# Nanobody substitutions against an Azospirillaceae phosphatase-domain protein

The target was a tyrosine-specific protein phosphatase domain-containing protein from Azospirillaceae.

Target sequence: MSHRISPSPYRPQPRGSLPITLGGYSYEVTGGPYRGIPDGFVGVKMAAEIDMPCTVDIPICDYGTPTATDLRRGLVSAINCIIDGKPVYVGCMAGIGRTGLFLAALAKVAGEADPVAYVRRYYYPGAVETRAQHEFVQTLPVGDIQQALARALWLRRWFGWCPLISKRLVVAGL

Starting nanobody (VHH), numbered sequentially along the chain: DVQLQESGGGLVQAGGSLRLSCAASGSISDFKSMGWWRQAPGKEREFVARIFDDGKTFLADSVKGRFTISIDSAENTLALQMNRLKPEDTAVYYCFAQDESFYWGQGTQVTVSS

In silico complex, binder last:
């Protein structure tokens, strides 16, 4: 007796979308269950248990936290896609804990004083499910990313016309 | 469960204006936010504008100063006023709404001729 295992016929809806301001420029980053990623979106996958294609892979267990290095590397990759104007989707199993952690880290890069409160207000009220995830965001060092982002955006504003100047966000060791 | 229906799309010359509307089957005062995304031919979807239940609005830089997002509570509609339209504004415009879930409309075509 054989069963054909097919892809899920159900595609869950996005959980929400986070408005984010980076260097005075306005963006939106969508989040939710990773299986609900819309066609054409750059995928940031926060789920070791989901075997799907992604551009940025930060594999962690449900209710877990990543290493600071893995998260910071993922932030740099995702931000480069965001400032290039690409639609970005951050997902885990439910789009709440691990997705909320990433979105809160992104809000921290954007300069929000209380990144978790910002994500809970503008993305989803239940975002960032554990105290460990909350504390991870609070202690995550982002200053070097913020400085590199400011430089990248300044170059895009004033030297966007010049193909000889790289305008990518680059952080040493990431 | 929530139904969203866009209207007001069409063809307009560059420099012209259009007003998009989005009607919801439920009360729009129950949503945390509503907004608009668009997708041009051969391009990825892009954020246009969003309004939250506290009245805060966010607009994409490409439309700031030209587009205005608003809610008409009496008519139970979301509106997008689009002024000084450019050919690069040509796209399918999708209404969305959010409460605990995220809902999308079917989209309305906007075409801006030069």
């Amino acid at each position: 007796m054989s069963h054909r295992i097919s892809p899920s016929p159900y595609r869950p809806q996005p959980r929400g979308s986070l408005p984010i301001t980076l260097g005075g420029y306005s963006y939106e980053v969508t989040g939710g269950p990773y299986r609900g990623i819309p066609d054409g979106f750059v995928g940031v996958k926060m789920a070791a248990e989901i075997d799907m294609p992604c551009t940025v892979d930060i594999p962690i267990c449900d209710y877990g936290t990543p290493t600071a290095t893995d998260l910071r590397r993922g932030l740099v990759s995702a931000i480069n896609c965001i400032i290039d104007g690409k639609p970005v989707y951050v997902g885990c199993m439910a789009g709440i804990g691990r997705t909320g952690l990433f979105l809160a880290a992104l809000a921290k890069v954007a300069g929000e004083a209380d990144p978790v409160a910002y994500v809970r207000r503008y993305y989803y009220p239940g975002a960032v499910e554990t105290r460990a995830q909350h504390e991870f965001v609070q202690t995550l060092p982002v200053g070097d990313i913020q400085q590199a982002l400011a430089r990248a955006l300044w170059l895009r504003r004033w030297f966007g016309w010049c193909p000889l100047i790289s305008k990518r966000l680059v952080v040493a060791g990431l | 469960d929530v139904q969203l229906q866009e209207s007001g799309g069409g063809l307009v010359q560059a420099g012209g204006s259009l007003r998009l509307s989005c009607a919801a089957s439920g009360s729009i005062s129950d949503f945390k936010s509503m907004g608009w995304w668009r997708q041009a031919p051969g391009k990825e979807r892009e954020f246009v504008a969003r309004i939250f239940d506290d009245g805060k609005t966010f607009l994409a830089d490409s439309v700031k100063g030209r587009f205005t997002i608003s809610i008409d509570s009496a008519e139970n509609t979301l509106a997008l006023q689009m002024n000084r339209l450019k050919p690069e504004d040509t796209a399918v415009y999708y209404c969305f709404a959010q409460d605990e879930s995220f809902y999308w409309g079917q989209g309305t075509q906007v075409t801006v001729s030069s």

All structures and binding outcomes here came from computation, and none was measured.

## The CDR2 and CDR3 phenylalanines

The first variant combined F52L, F58E and L59P in CDR2. In the starting nanobody, Phe52 rested against the target's Pro19 and Tyr122, Phe58 against Pro19, and Leu59 only grazed Ser26. Predicted binding went down sharply, and the variant could not be placed reliably on the target. Losing two rings, adding a charge beside Pro19 or constraining the backbone with proline could each have contributed. The starting design remained the parent sequence.

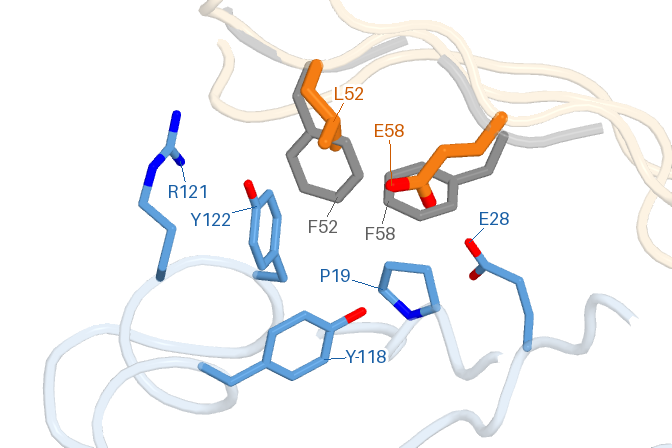
F52L and F58E, overlaid on the parent's pose near the target's Pro19 and Tyr122, with old side chains gray, new ones orange and target residues blue. Only one of the repeated predictions is pictured each time, with dashes for its possible hydrogen bonds; a bond that most other predictions lack is treated as absent in the text.

F58Y alone added a hydroxyl to the ring that lay against the target's Pro19. In silico, this lowered affinity greatly, and the substitution was dropped. No dependable pose emerged. The spot may have had neither room nor a hydrogen-bond partner for the hydroxyl.

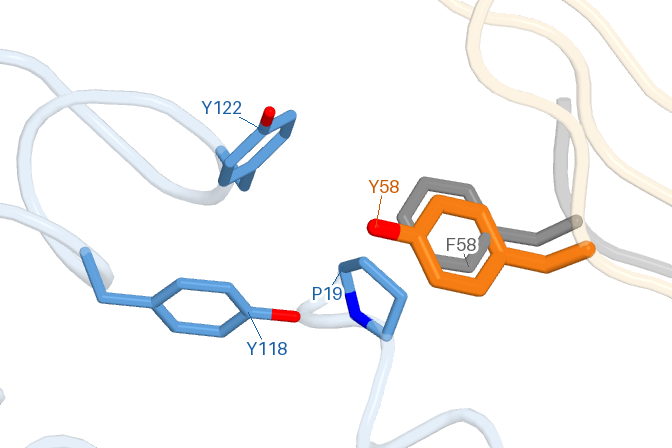
F58Y beside the target's Pro19, Tyr118 and Tyr122.

In CDR3, F102R replaced a ring that covered the target's Pro14, Gly16 and Ser17. The variant was predicted to associate less readily than the parent sequence and was set aside. Its position on the target was uncertain, but a flexible, charged side chain was plausibly a poor substitute for a nonpolar cover.

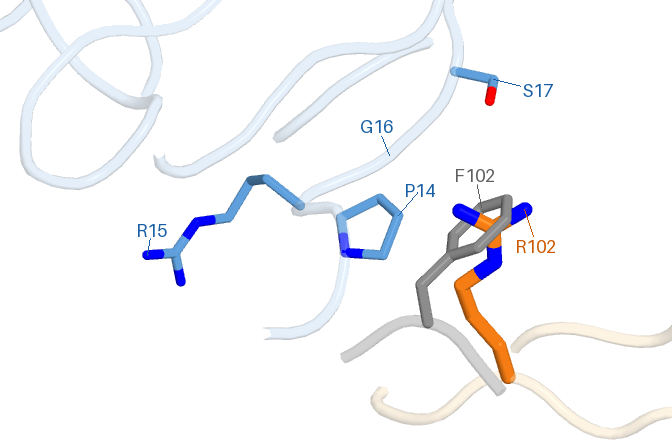
F102R beside target residues Pro14 to Ser17.

F102T exchanged the same ring, over the same target stretch, for a small polar side chain. The models put it behind the parent sequence, which stayed unchanged. Again no pose was convincing. Together, the arginine and threonine results suggested that this position needed hydrophobic bulk.

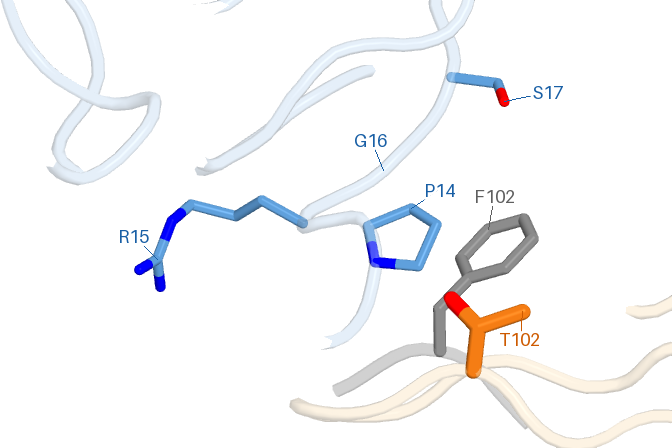
F102T beside the target's Pro14, Gly16 and Ser17.

## Charged residues facing Arg121 and Glu28

K32R altered a CDR1 lysine that only brushed the target's Pro125. Set against the parent sequence, its predicted affinity came out ahead, and Arg32 was carried forward. The arginine lay against Pro125 and hydrogen-bonded to the backbone of the target's Arg121. Its longer reach and broad guanidinium group apparently gained more than was lost by bringing two positive charges close together.

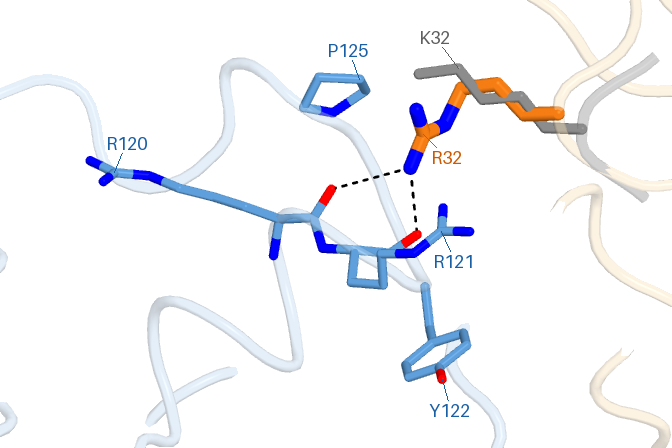
K32R near the target's Arg121 and Pro125.

R50K changed a CDR2 arginine that contacted the target's Ser17, hydrogen-bonded to its backbone and formed a salt bridge with Glu28. With lysine in its place, modelled affinity held about steady, and the parent sequence kept Arg50. Lysine preserved the backbone bond and the salt bridge, and also hydrogen-bonded to the Ser17 side chain. Elsewhere, the binder's Trp37 gained contact with Glu28, while its Asp54 lost a hydrogen bond to the target's Tyr122. Either positive side chain seemed able to do the job.

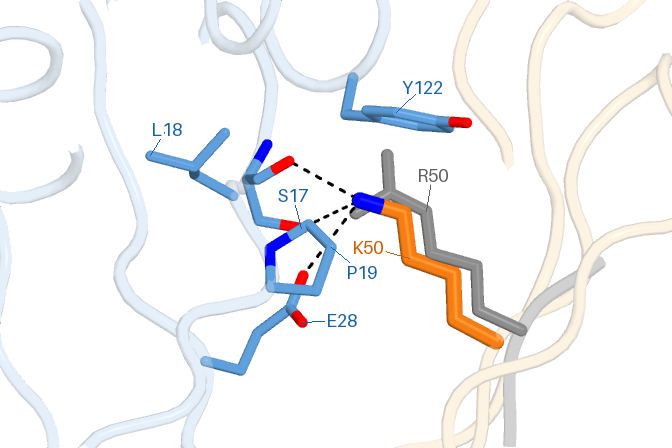
R50K near the target's Ser17 and Glu28.

The next variant carried D53N, D54S and F58L. Both aspartates had formed salt bridges with the target's Arg121, Asp54 had also hydrogen-bonded to Tyr122, and Phe58 had leaned on Pro19 and Tyr122. Computed binding dropped steeply, so none of these was kept. No reliable complex was obtained. Neutralizing both acids was a likely cost, but it could not be separated from the loss of the ring.

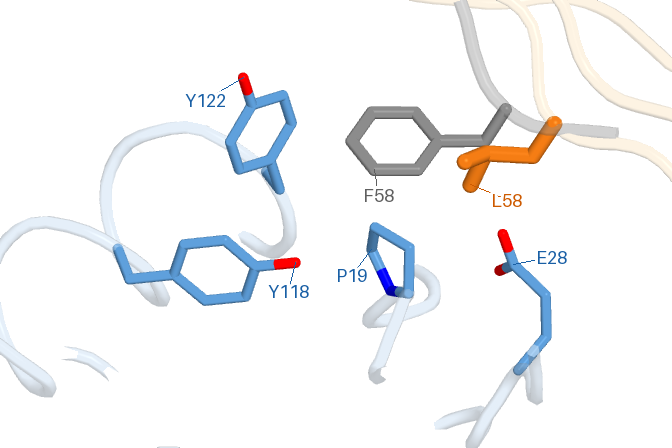
F58L, one of the three substitutions, near the target's Pro19 and Tyr122.

D53E lengthened one of the acids paired with the target's Arg121. In silico, affinity was essentially unaltered, and Asp53 stayed. Glu53 made no lasting target contact, and the binder's Asp54 lost its hydrogen bond to Tyr122, but its Arg32 no longer sat close to the charge of Arg121. Reduced repulsion may have offset the losses, or a nearby negative charge may have sufficed without a fixed salt bridge.

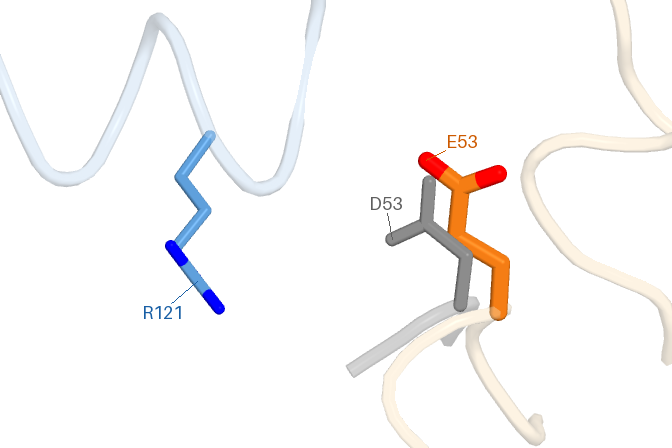
D53E beside the target's Arg121.

R32I replaced the arginine that touched the target's Pro125 and bonded to the Arg121 backbone. This variant was expected to associate less readily than the parent sequence, so Arg32 remained. The pose was unresolved. Isoleucine removed the like-charge pairing, but its shorter side chain could not donate a hydrogen bond, which probably mattered more.

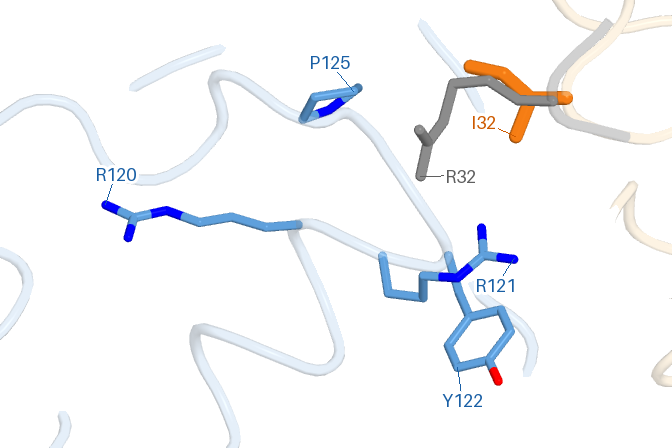
R32I near the target's Arg121 and Pro125.

## CDR3 and the CDR2 contacts with Tyr122

L59W, E100Y and F102L were introduced together. Leu59 had made only glancing contact with the target's Ser26, as had Glu100 with Arg15, while Phe102 lay over Gly16 and Ser17. The prediction placed this variant far ahead, and it became the parent sequence.

The nanobody shifted on the target. Trp59 formed a backbone hydrogen bond with Ser26, Tyr100 settled against Tyr124, and Leu102 covered Pro14, Gly16 and Ser17 while making a backbone-to-backbone hydrogen bond with Pro14. The binder's Trp37 also gained contact with the target's Phe41, and its Arg50 pressed against Glu28. Leucine fitted the apparent need for hydrophobic bulk at 102, and tyrosine offered an aromatic surface that glutamate lacked, but no single substitution could be credited.

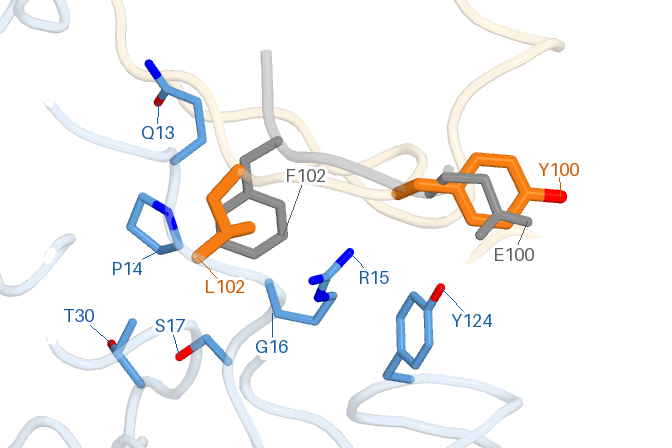
F102L and E100Y near the target's Pro14 to Ser17 and Tyr124.

F52Y, D54T and F58M then altered both rings that met the target's Pro19 and Tyr122, along with the aspartate that engaged Arg121 and Tyr122. Against the new parent sequence, computed affinity came out far behind, and the variant was discarded. It had no trustworthy pose. The added hydroxyl at 52, the missing charge at 54 and the missing ring at 58 were all possible causes.

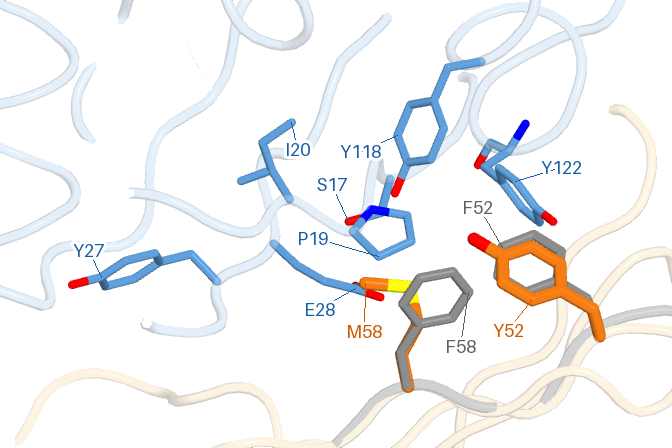
F52Y and F58M, overlaid on the parent's pose near the target's Pro19 and Tyr122.

Q98E changed a CDR3 glutamine that hydrogen-bonded to the backbone of the target's Arg15 and Tyr123. With glutamate there, predicted affinity fell heavily, and Gln98 was retained. The models did not settle on a binding position. Although similar in shape, glutamate lacks the amide's hydrogen-bond donor, and it may have put a negative charge against backbone carbonyl oxygens.

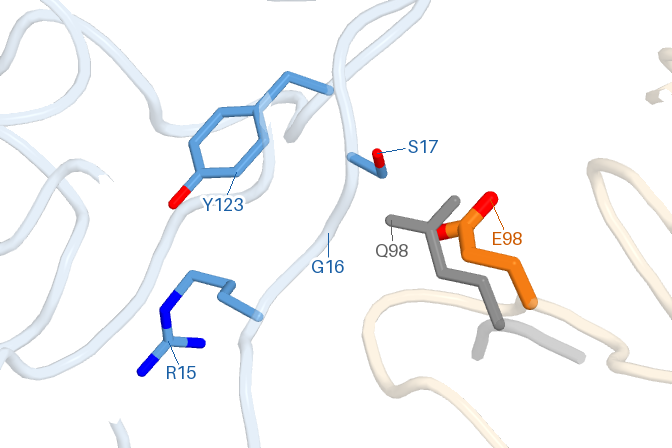
Q98E near the target's Arg15, Gly16, Ser17 and Tyr123.

F52V on its own replaced the ring touching the target's Pro19 and Tyr122 with a small, branched side chain. Predicted binding went up, and Val52 joined the parent sequence. Valine kept only the Tyr122 contact, while the binder's Arg50 traded its close packing with Ser17 and Glu28 for Pro19, retaining its hydrogen bond and salt bridge. The binder's Trp37 gained contact with Glu28 and its Gln98 with Gly16, while its Lys56 drew away from Tyr122. The smaller residue may have let its neighbours settle better. Leucine and tyrosine had appeared here only alongside changes to Phe58, so their own effects were unknown.

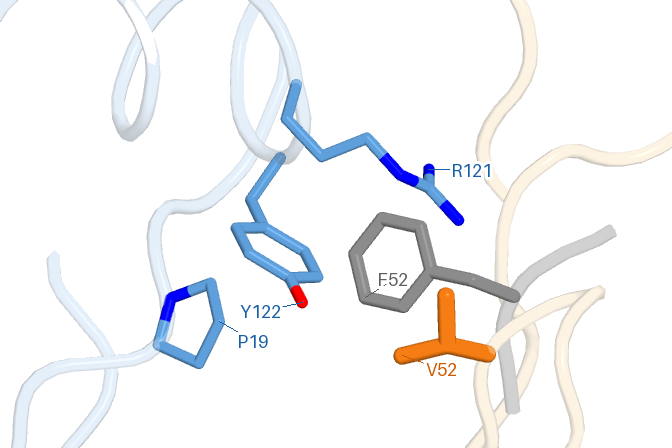
F52V near the target's Pro19, Arg121 and Tyr122.

## Polar side chains across the three loops

R50I replaced the arginine that now lay on the target's Pro19 while bonding to the Ser17 backbone and pairing with Glu28. In silico, affinity was much lower, and the substitution was rejected. No pose could be assigned with confidence. Since lysine had been tolerated earlier, the position probably required a long, positive hydrogen-bond donor.

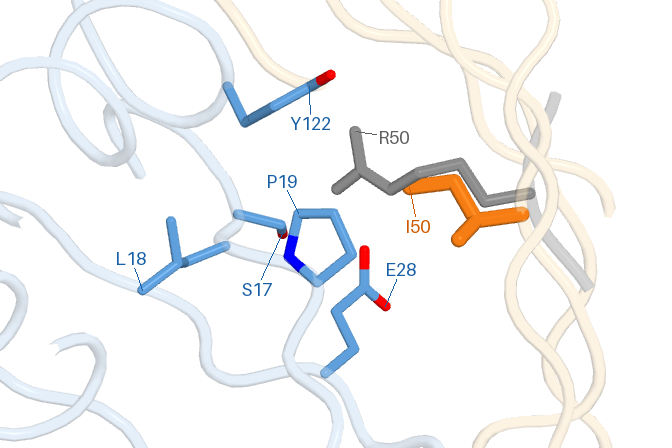
R50I near the target's Ser17, Pro19 and Glu28.

D53Q put a neutral amide in place of the aspartate that formed a salt bridge with the target's Arg121. The modelled variant associated far less readily than the parent sequence, which kept Asp53. Its placement was unreliable. Glutamate, of similar length, had been tolerated in an earlier parent, so charge seemed more important than exact geometry.

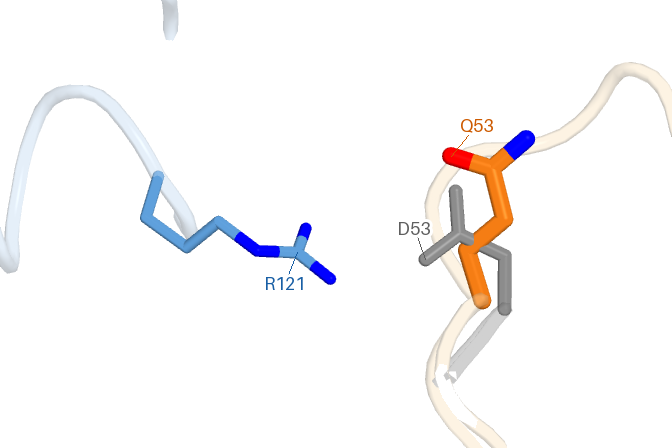
D53Q, overlaid on the parent's pose beside the target's Arg121.

D53E, K56R and Y100F made three conservative changes at once. Asp53 had paired with the target's Arg121, Lys56 had only skimmed Tyr122, and Tyr100 had rested on Tyr124 and Pro125. The combination was predicted to trail the parent sequence by a wide margin and was not kept. No clear pose emerged, and the earlier contacts did not explain so large a loss. D53E alone had made little difference, though in a different background.

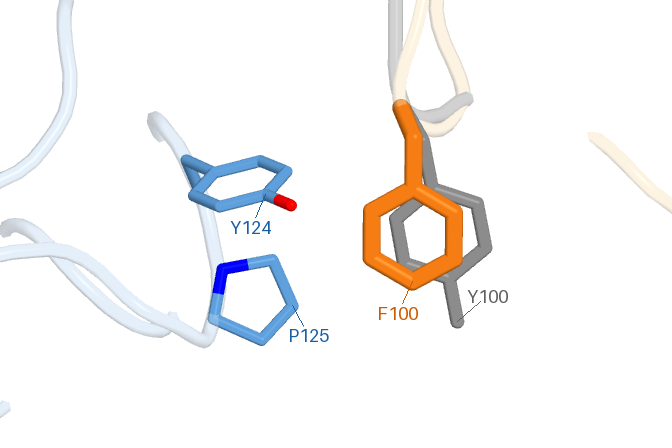
Y100F, one of the three substitutions, overlaid on the parent's pose near the target's Tyr124 and Pro125.

R32I, K56I and L102S spanned all three loops. Arg32 had engaged the target's Arg121 backbone and Pro125, Lys56 had lightly touched Tyr122, and Leu102 had covered Pro14, Gly16 and Ser17. Predicted affinity came out far behind that of the parent sequence, which was retained. The complex was poorly defined. The loss agreed with the earlier results for isoleucine at 32 and polar residues at 102, although each substitution's share was unknown.

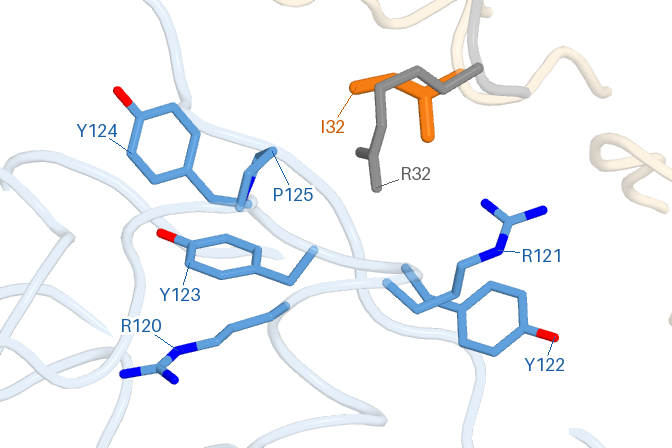
R32I, from the three-substitution variant, overlaid on the parent's pose near the target's Arg121 and Pro125.

D99S changed a CDR3 aspartate that had no persistent contact with the target. With serine there, computed affinity held roughly level, and the parent sequence kept Asp99. Serine made no lasting contact either, suggesting that this side chain contributed little to the interface.

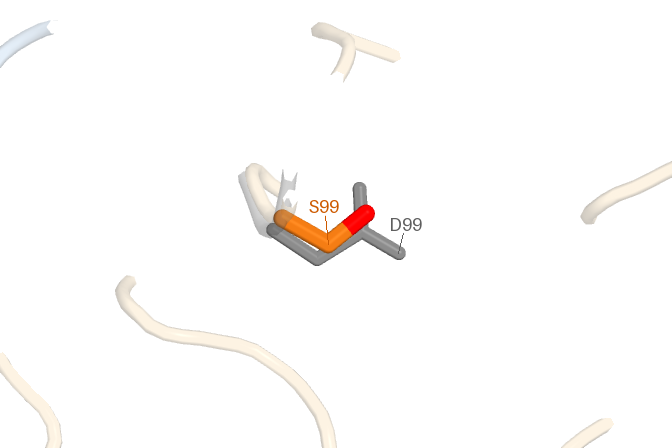
D99S, with no target residue close enough to be drawn.

## What this target wants from a binder

The best design overall carried K32R, F52V, L59W, E100Y and F102L. It had a confidently modelled interface and was predicted to bind far better than the starting nanobody.

Final sequence: DVQLQESGGGLVQAGGSLRLSCAASGSISDFRSMGWWRQAPGKEREFVARIVDDGKTFWADSVKGRFTISIDSAENTLALQMNRLKPEDTAVYYCFAQDYSLYWGQGTQVTVSS

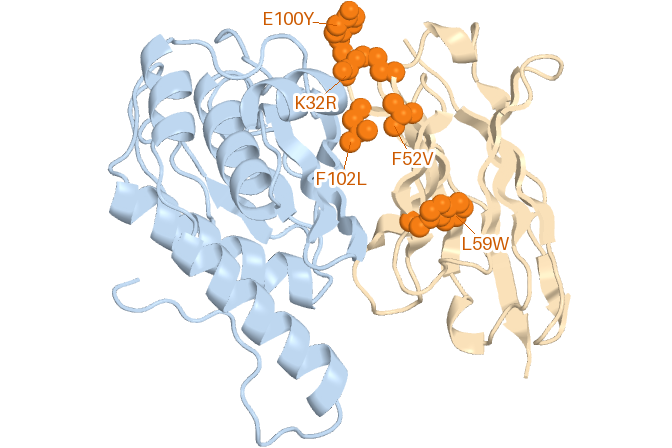
The whole final complex, with the target pale blue, the binder pale orange and the side chains that differ from the start as orange spheres.

The predictions favored complementary charges in CDR2: arginine or lysine at binder position 50, facing the target's Glu28 and Ser17 backbone, and acids at 53 and 54, facing Arg121. Position 54 was never changed alone, so its role rested mainly on its contacts. They also favored side chains able to donate hydrogen bonds to the target's backbone, namely Arg32 near Arg121 and Gln98 near Ser17, Tyr122 and Tyr123.

Among the nonpolar contacts, the models preferred phenylalanine at 58 against the target's Pro19 and Tyr122, compact valine at 52 against Tyr122, and hydrophobic bulk at 102 over Pro14, Gly16 and Ser17. Leu102 was favored as a set with Trp59 and Tyr100, the tyrosine resting on the target's Tyr124 and Pro125. The binder's framework residues Trp37, Glu44, Phe47 and Asp61 completed the interface but were not varied.

The predictions argued against isoleucine at 32 or 50, a neutral amide at 53, tyrosine at 58, glutamate at 98, and polar or charged residues at 102. Position 99, which had no steady hold on the target, appeared the safest place for a change.